The target is a gammaproteobacterial outer membrane protein assembly factor BamE domain-containing protein, possibly just one domain of it.

Target sequence: MNIYPKVGIDNIQLGMNRRQVTDILGEPLEINTEKGDVEWVYTQNLELSFQREDLYLLGVITIGCKSARLYSKRIIGCNEGELTNIFPFLSLEDDFEEFGKDYVSQEKELSVWVTDGNVTNVSIFPEYDSTGEIPIWPKLSTVQI

The binder is an antibody Fv with heavy (HC) and light (LC) chains.

Starting design: VH: QVQLVQSGGGLVKPGGSLRLSCAASGFTFSKRYMSWIRQAPGKGLEWVSDINSDGSDIEYADFVKGRLTISRDNVKNSMYLHMNSLRVEDTAVYYCARGLVKLEVWGQGTLVTVSA VL: EIVMTQSPGTLSLSPGETATLSCRASQMIDKLFLAWYQQRRGQAPRLLIYGGSMRLTDTPDRFRGSGSGTDFILTISRLEPEDFAVYYCQYAEDYPITFGQGTKLEIK

Predicted starting complex, target first:
Amino acid sequence: MNIYPKVGIDNIQLGMNRRQVTDILGEPLEINTEKGDVEWVYTQNLELSFQREDLYLLGVITIGCKSARLYSKRIIGCNEGELTNIFPFLSLEDDFEEFGKDYVSQEKELSVWVTDGNVTNVSIFPEYDSTGEIPIWPKLSTVQI
Amino acid sequence: QVQLVQSGGGLVKPGGSLRLSCAASGFTFSKRYMSWIRQAPGKGLEWVSDINSDGSDIEYADFVKGRLTISRDNVKNSMYLHMNSLRVEDTAVYYCARGLVKLEVWGQGTLVTVSA
Amino acid sequence: EIVMTQSPGTLSLSPGETATLSCRASQMIDKLFLAWYQQRRGQAPRLLIYGGSMRLTDTPDRFRGSGSGTDFILTISRLEPEDFAVYYCQYAEDYPITFGQGTKLEIK
Repeated sequence: MNIYPKVGIDNIQLGMNRRQVTDILGEPLEINTEKGDVEWVYTQNLELSFQREDLYLLGVITIGCKSARLYSKRIIGCNEGELTNIFPFLSLEDDFEEFGKDYVSQEKELSVWVTDGNVTNVSIFPEYDSTGEIPIWPKLSTVQI
Repeated sequence: QVQLVQSGGGLVKPGGSLRLSCAASGFTFSKRYMSWIRQAPGKGLEWVSDINSDGSDIEYADFVKGRLTISRDNVKNSMYLHMNSLRVEDTAVYYCARGLVKLEVWGQGTLVTVSA
Repeated sequence: EIVMTQSPGTLSLSPGETATLSCRASQMIDKLFLAWYQQRRGQAPRLLIYGGSMRLTDTPDRFRGSGSGTDFILTISRLEPEDFAVYYCQYAEDYPITFGQGTKLEIK
């Protein structure tokens, strides 16, 4: 599985609607709803978020699969002490102690979670407009084939 | 002390083979990216290959693909460069280094001479 | 492939002077993947600066990295005798990882 910041993963892109996603991945294992926002849970630690404010377009992809690659390098299970020597665009945003740490890149629109000294998941987001509020969705023309 | 100690190398004829070794101490080797860098006599630095902590990610420069093989043994805290089908242009000092984006620790270098 | 071109090839200065070493990328790069190395004669290279401008703890503050986009500078103020060496820039954002060809800083 390849992670493409601001775009998506392999055959799933940010900005897809739920029907487009089910046509590719099938039905999710779990559907979680919180305050009107929808999260789909798939196998291999893949989670997809469809928020009301985005008209339920795919706005967050969260990846925990050990085979996942970011810039051609494996990231899940990466040691925290090595993280910035592999991905120097990441910086520590928040430290929640025993609950984990959040490393982020605003330029690349991604967040990397560290638990017990190792990366447990990566979340990717769309590019946002100059106000920081409206997603600029990637083109879908290449993924549907 | 954080240290990389290299061994192997020497004089070989074109088409010959060598194995270079890089022994690590003073840090947790099994958690670190490792790289090979070479330097031909009187020339600059040239990236050869790198390998991630568990050996699941390996990259090679185009000029060495199919001839050189990087490996690591995390029990022995050692990295290797297996060199086959050597050419005269492979003559260089070979350095092992810890890291990928920033090469923080360097071995002393090992000279490989390929000469007819 | 990103080609890193260093200039000048050789820079002749005296101790106490300021050296300015240039590294130009063939296209715009993320400075966070740019590093500078020093190699004294007969020694292995040594990392001085990473992320374009960040010094290692043991790098003297007279070494300063700057620049962005395609143009990067290593400035060495108040040159000491041990600073006369060859300097390399490195780009490591994507493969292949590339070095500049080096700038030799020698005593005038």

The site spans the target's loop residues between R69 and E82, helical T84 to I86, and further loop residues P88, F89, E107 and K108. Binder residues carry HC or LC and are numbered sequentially along each chain; unlabelled residues are the target's. All structures and binding effects here come from calculation, not experiment. Each candidate is compared with the baseline, the best design so far.

HC K31 rests against N79. What is the predicted binding outcome of swapping K to D at position 31?

Result: An improvement, and the new baseline. The aspartate hydrogen-bonds to N79, its backbone pairs with that of E82, and HC S53 also bonds to E82. A short polar side chain may suit this spot better than a long lysine.

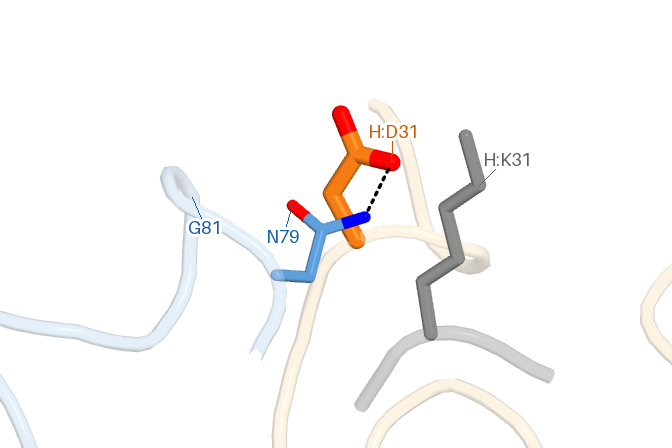
HC K to D at position 31 near N79 and G81, with the old side chain gray, the new one orange and target residues blue. In every panel, a dashed line is a polar contact in that particular model; the description keeps to bonds found in a majority of the models.

HC S30 grazes N79, and HC S56 makes a backbone hydrogen bond with R74. Could S to K at position 30, with S to A at position 56, weaken the interaction?

Result: Yes, it is predicted to. The alanine keeps its bond, but the lysine finds no steady partner, and HC D31 and HC S53 lose their bonds to E82. That loss may matter, though neither swap can be singled out.

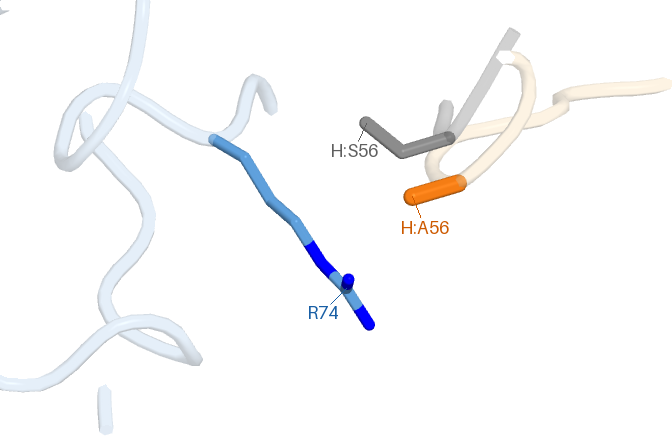
HC S to A at position 56, with R74.

LC L32 packs against F89. Does L to Y at position 32 do anything to binding?

Result: Yes, it is predicted to strengthen it, and becomes the baseline. Tyrosine keeps F89, reaches E107 and K108, and hydrogen-bonds to E107. The ring's wider coverage probably helps, even though the HC D31 and HC S53 bonds to E82 disappear.

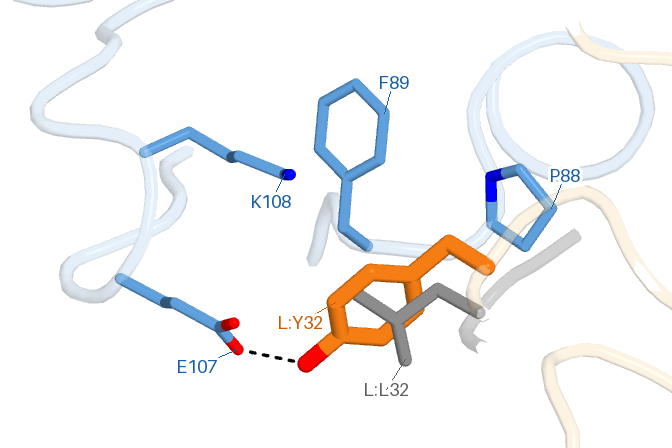
LC L to Y at position 32, with P88, F89, E107 and K108.

HC V101 sits against K73, I86 and P88 and makes a backbone hydrogen bond with N85. Would you expect V to T at position 101 to destabilise the complex?

Result: No, predicted stability stays similar, so the baseline stands. Threonine retains I86 and bonds to the N85 backbone, while the E82 bonds return. Its valine-like shape probably lets it fit.

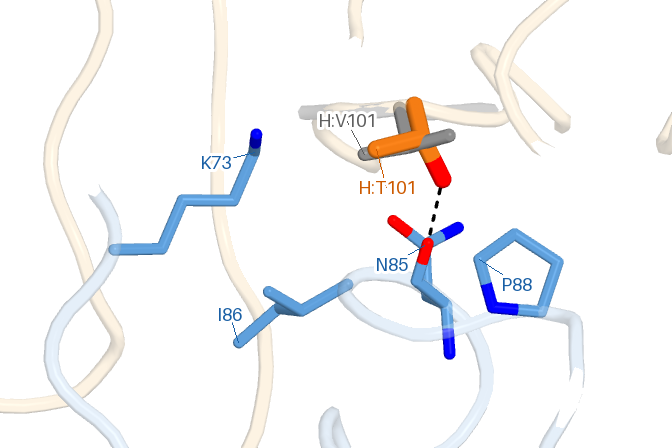
HC V to T at position 101, with K73, N85, I86 and P88.

HC D57 forms a salt bridge with R69 and touches R74; LC Y32 covers F89, E107 and K108. Does D to S at HC position 57, with Y to A at LC position 32, help or hurt?

Result: Neither, in the prediction. Serine keeps only R74, and alanine merely brushes P88 and F89. Regained E82 bonds may compensate, but the contacts do not clearly explain this tolerance.

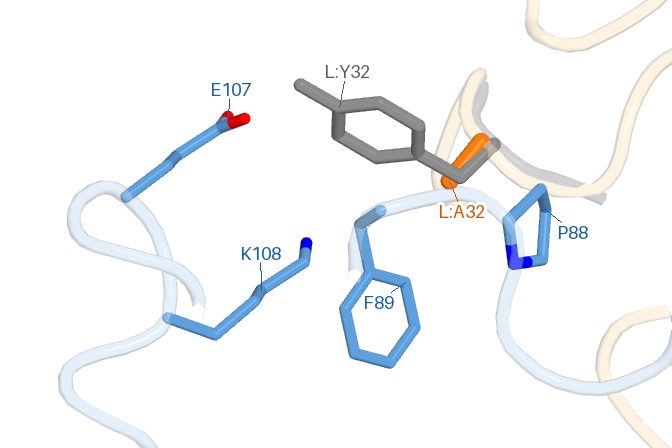
LC Y to A at position 32, with P88, F89, E107 and K108.

HC K102 lies against N85 and makes a backbone hydrogen bond with it. Is binding better after K to I at position 102, or not?

Result: Not better; predicted binding is unchanged. Isoleucine keeps both contacts and adds P88. The lysine's charge appears dispensable.

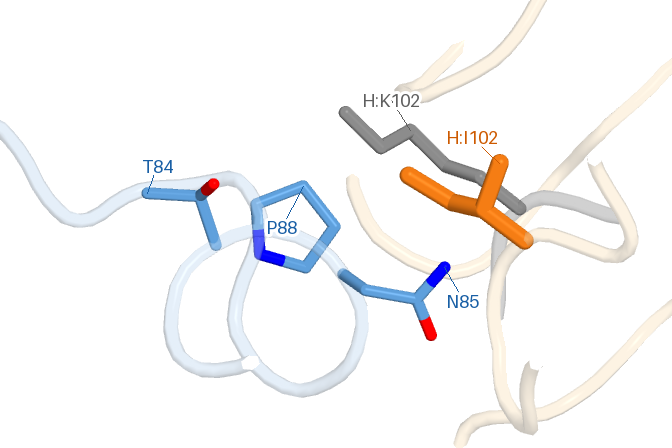
HC K to I at position 102, with T84, N85 and P88.

HC S53 only skims N79 in this baseline. What is the computed outcome of S to A at position 53?

Result: No meaningful shift. Alanine makes no lasting contact, and HC D31 loses its hydrogen bond to N79, which suggests that bond is not essential.

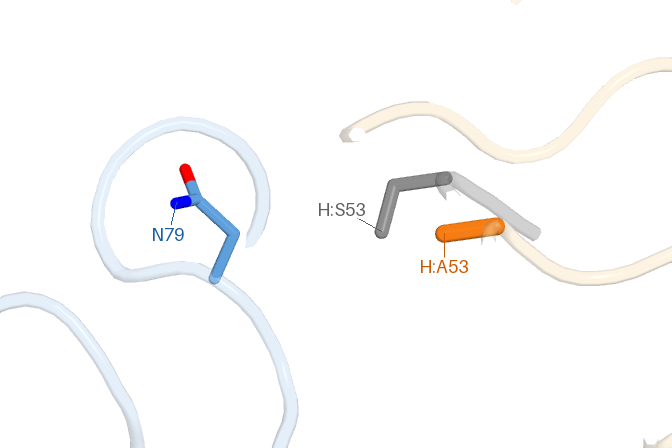
HC S to A at position 53, with N79.

HC L100 touches K73, HC K102 touches N85, and both make backbone bonds with N85. Could L to M at position 100, with K to L at position 102, weaken the interaction?

Result: Unlikely; it is predicted to stay similar. Methionine adds I86 and leucine adds P88, while HC D31 loses its N79 bond. Both backbone bonds survive, perhaps explaining why these side chains can vary.

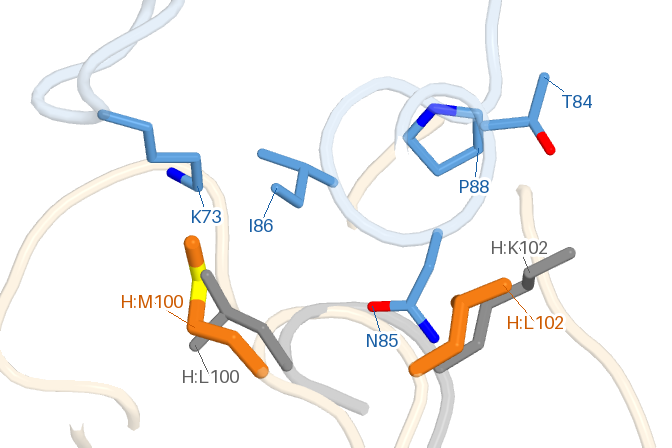
HC L to M at position 100 and K to L at position 102, with K73, N85, I86 and P88.

HC Y33 leans on E82 and I86, with a backbone bond to E82; HC K102 contacts N85. Does Y to G at position 33, with K to I at position 102, do anything to binding?

Result: Yes, predicted binding strengthens, and both swaps enter the baseline. Glycine keeps the backbone bond, isoleucine adds P88, HC S53 bonds to E82 again, and HC D57 bonds to the R74 backbone. The isoleucine alone was neutral, so the gain probably depends on the glycine, which may relieve crowding around E82.

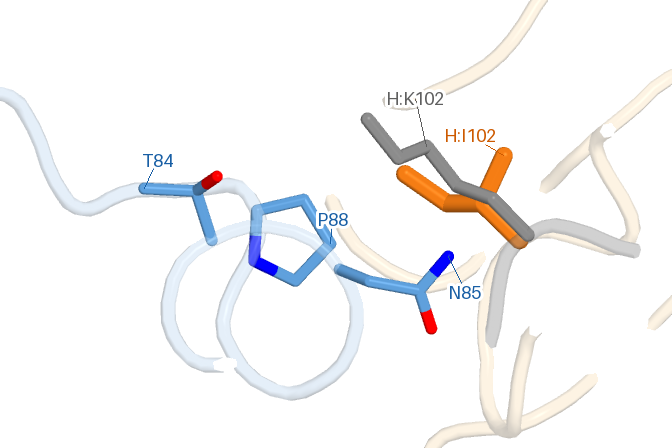
HC K to I at position 102, with T84, N85 and P88.

LC D94 hydrogen-bonds to S72, and LC Y95 lies against K73. Would you expect D to S at position 94, with Y to L at position 95, to destabilise the complex?

Result: No, modelled stability holds. Serine hardly reaches K73, leucine has no steady contact, and HC D57 shifts its salt bridge from R69 to R74. This edge of the interface seems to contribute little.

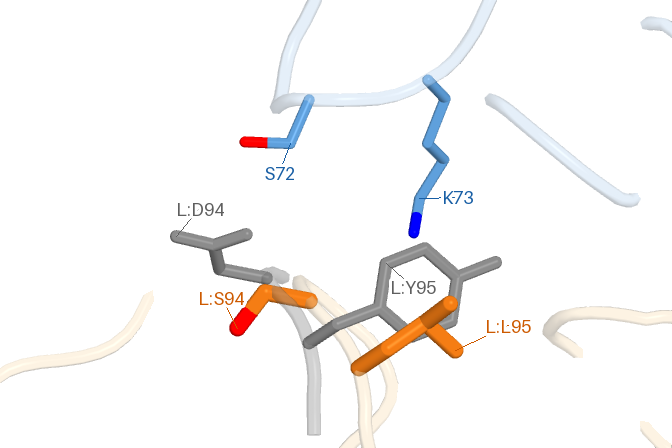
LC D to S at position 94 and Y to L at position 95, with S72 and K73.

HC D31 bonds to N79 and the E82 backbone, and HC S53 bonds to E82. Does D to S at position 31, with S to D at position 53, help or hurt?

Result: It is predicted to hurt. Both new residues only graze N79 and E82, and HC R32 loses its bond to the G81 backbone. The polar network appears disrupted, though this pair cannot show which swap is responsible.

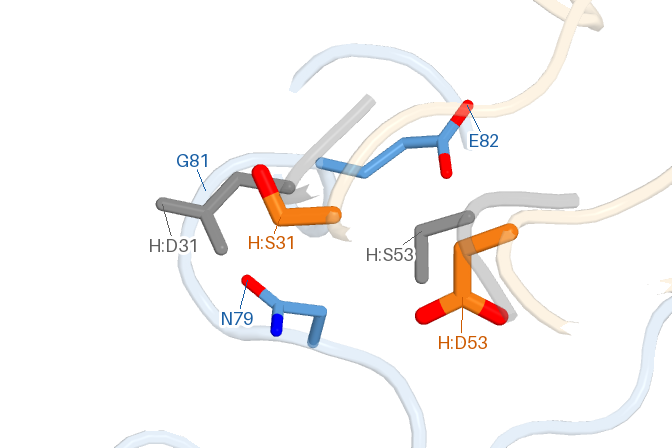
HC D to S at position 31 and S to D at position 53, with N79, G81 and E82.

LC D94 still bonds to S72. Is binding better after D to T at position 94, or not?

Result: Not better; the prediction is about level. Threonine just brushes S72 and K73, and HC D57 loses its R69 salt bridge and R74 backbone bond. These contacts again look expendable.

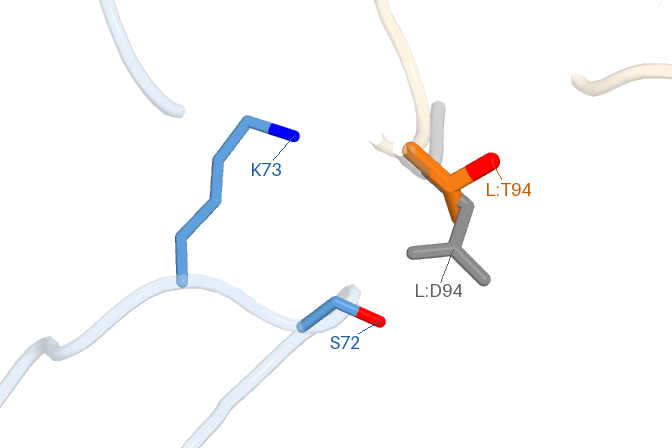
LC D to T at position 94, with S72 and K73.

LC D30 hydrogen-bonds to Y71 and forms a salt bridge with K108. What is the predicted binding outcome of D to W at position 30?

Result: A reduction. Tryptophan spreads over Y71, F89, E107 and K108 and bonds to E107, but LC Y32 loses its hold on E107. The added bulk probably cannot repay the lost charge pair and the disturbance to its neighbour.

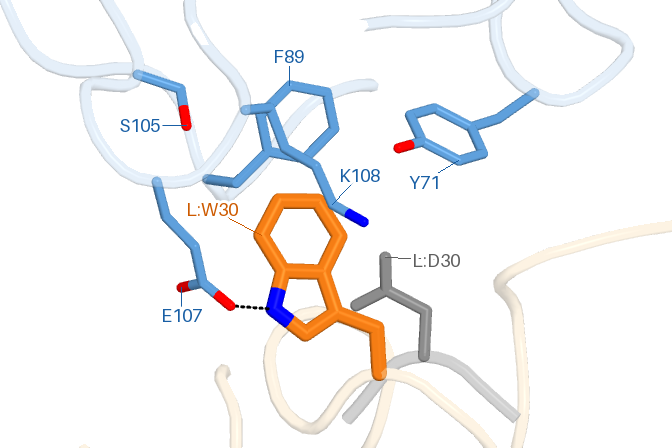
LC D to W at position 30, with Y71, F89, E107 and K108.

HC D31 engages N79 and E82, while LC Y32 spans F89, E107 and K108. Could D to K at HC position 31, with Y to L at LC position 32, weaken the interaction?

Result: Yes, predicted binding is far weaker. Lysine loses the N79 hydrogen bond, leucine reaches only F89, and LC D30 loses its Y71 bond and sits near the like-charged E107. Both swaps undo earlier gains, so both probably contribute.

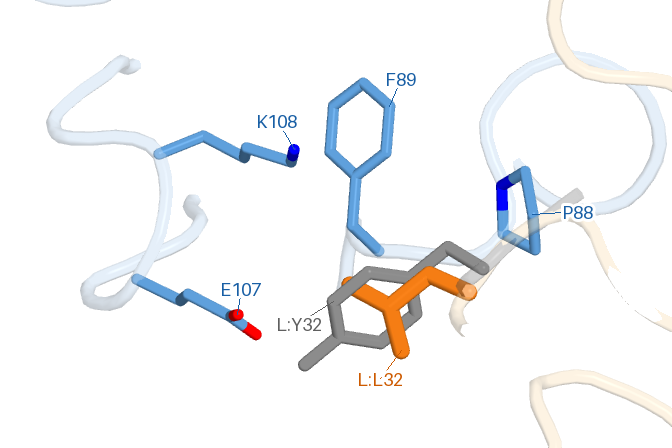
LC Y to L at position 32, with P88, F89, E107 and K108.

LC Y32 packs against F89, E107 and K108 and hydrogen-bonds to E107. Does Y to F at position 32 do anything to binding?

Result: Not really; it is computed to be neutral. Phenylalanine keeps the packing without the hydrogen bond, suggesting that the ring matters more than the hydroxyl.

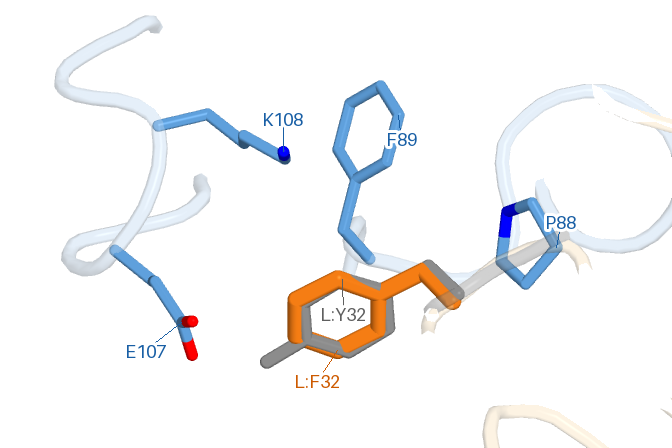
LC Y to F at position 32, with P88, F89, E107 and K108.

HC S53 makes backbone and side-chain hydrogen bonds with E82. Would you expect S to D at position 53 alone to destabilise the complex?

Result: Yes, the complex is predicted to be less stable. Aspartate loses both bonds and scarcely touches N79 and E82. Since alanine was tolerated on an earlier baseline, repulsion from E82 is the likely cause.

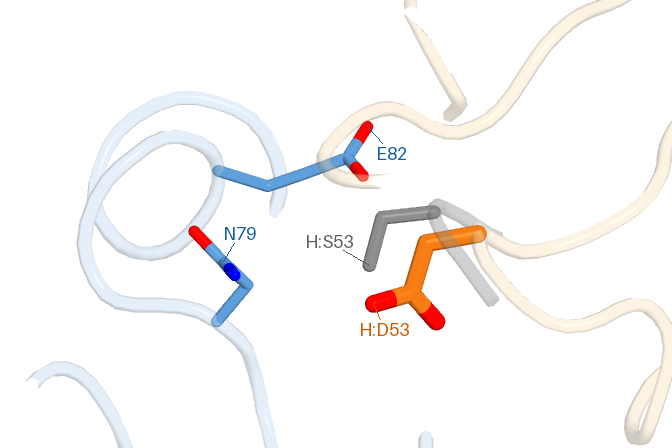
HC S to D at position 53, with N79 and E82.

HC V101 nestles among K73, I86 and P88, with a backbone bond to N85. Does V to Y at position 101 help or hurt?

Result: It hurts greatly in the prediction. Tyrosine keeps only P88 and loses the N85 bond. A space that accepts valine or threonine is probably too tight for the ring.

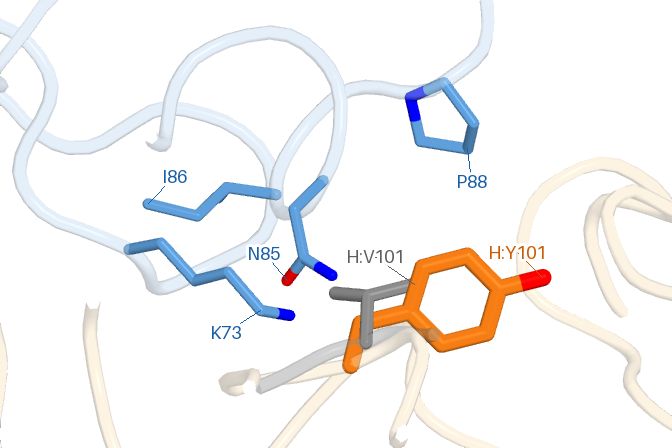
HC V to Y at position 101, with K73, N85, I86 and P88.

The best design carries K to D at HC position 31, Y to G at HC position 33, K to I at HC position 102 and L to Y at LC position 32. It is predicted to bind far better than the start, with a confidently modelled interface.

Final design: VH: QVQLVQSGGGLVKPGGSLRLSCAASGFTFSDRGMSWIRQAPGKGLEWVSDINSDGSDIEYADFVKGRLTISRDNVKNSMYLHMNSLRVEDTAVYYCARGLVILEVWGQGTLVTVSA VL: EIVMTQSPGTLSLSPGETATLSCRASQMIDKYFLAWYQQRRGQAPRLLIYGGSMRLTDTPDRFRGSGSGTDFILTISRLEPEDFAVYYCQYAEDYPITFGQGTKLEIK

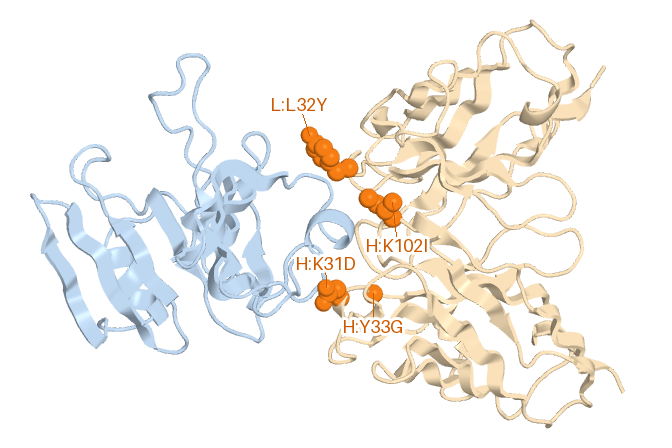
The whole final complex, with the target pale blue, the binder pale orange and side chains that differ from the start as orange spheres.

The predictions favor a compact polar surface facing N79, G81 and E82: aspartate at HC 31, glycine at HC 33 and a small uncharged residue at HC 53. HC 100 to 102 hold N85 through backbone bonds, with a small branched side chain at HC 101 and more freedom on either side. Facing F89, E107 and K108, they favor an aromatic ring over leucine at LC 32, although alanine was tolerated in one paired swap, and aspartate at LC 30 to pair with K108. LC 94 and 95 appear permissive. They argue against lysine at HC 31, an acid at HC 53, and bulky rings at HC 101 or LC 30.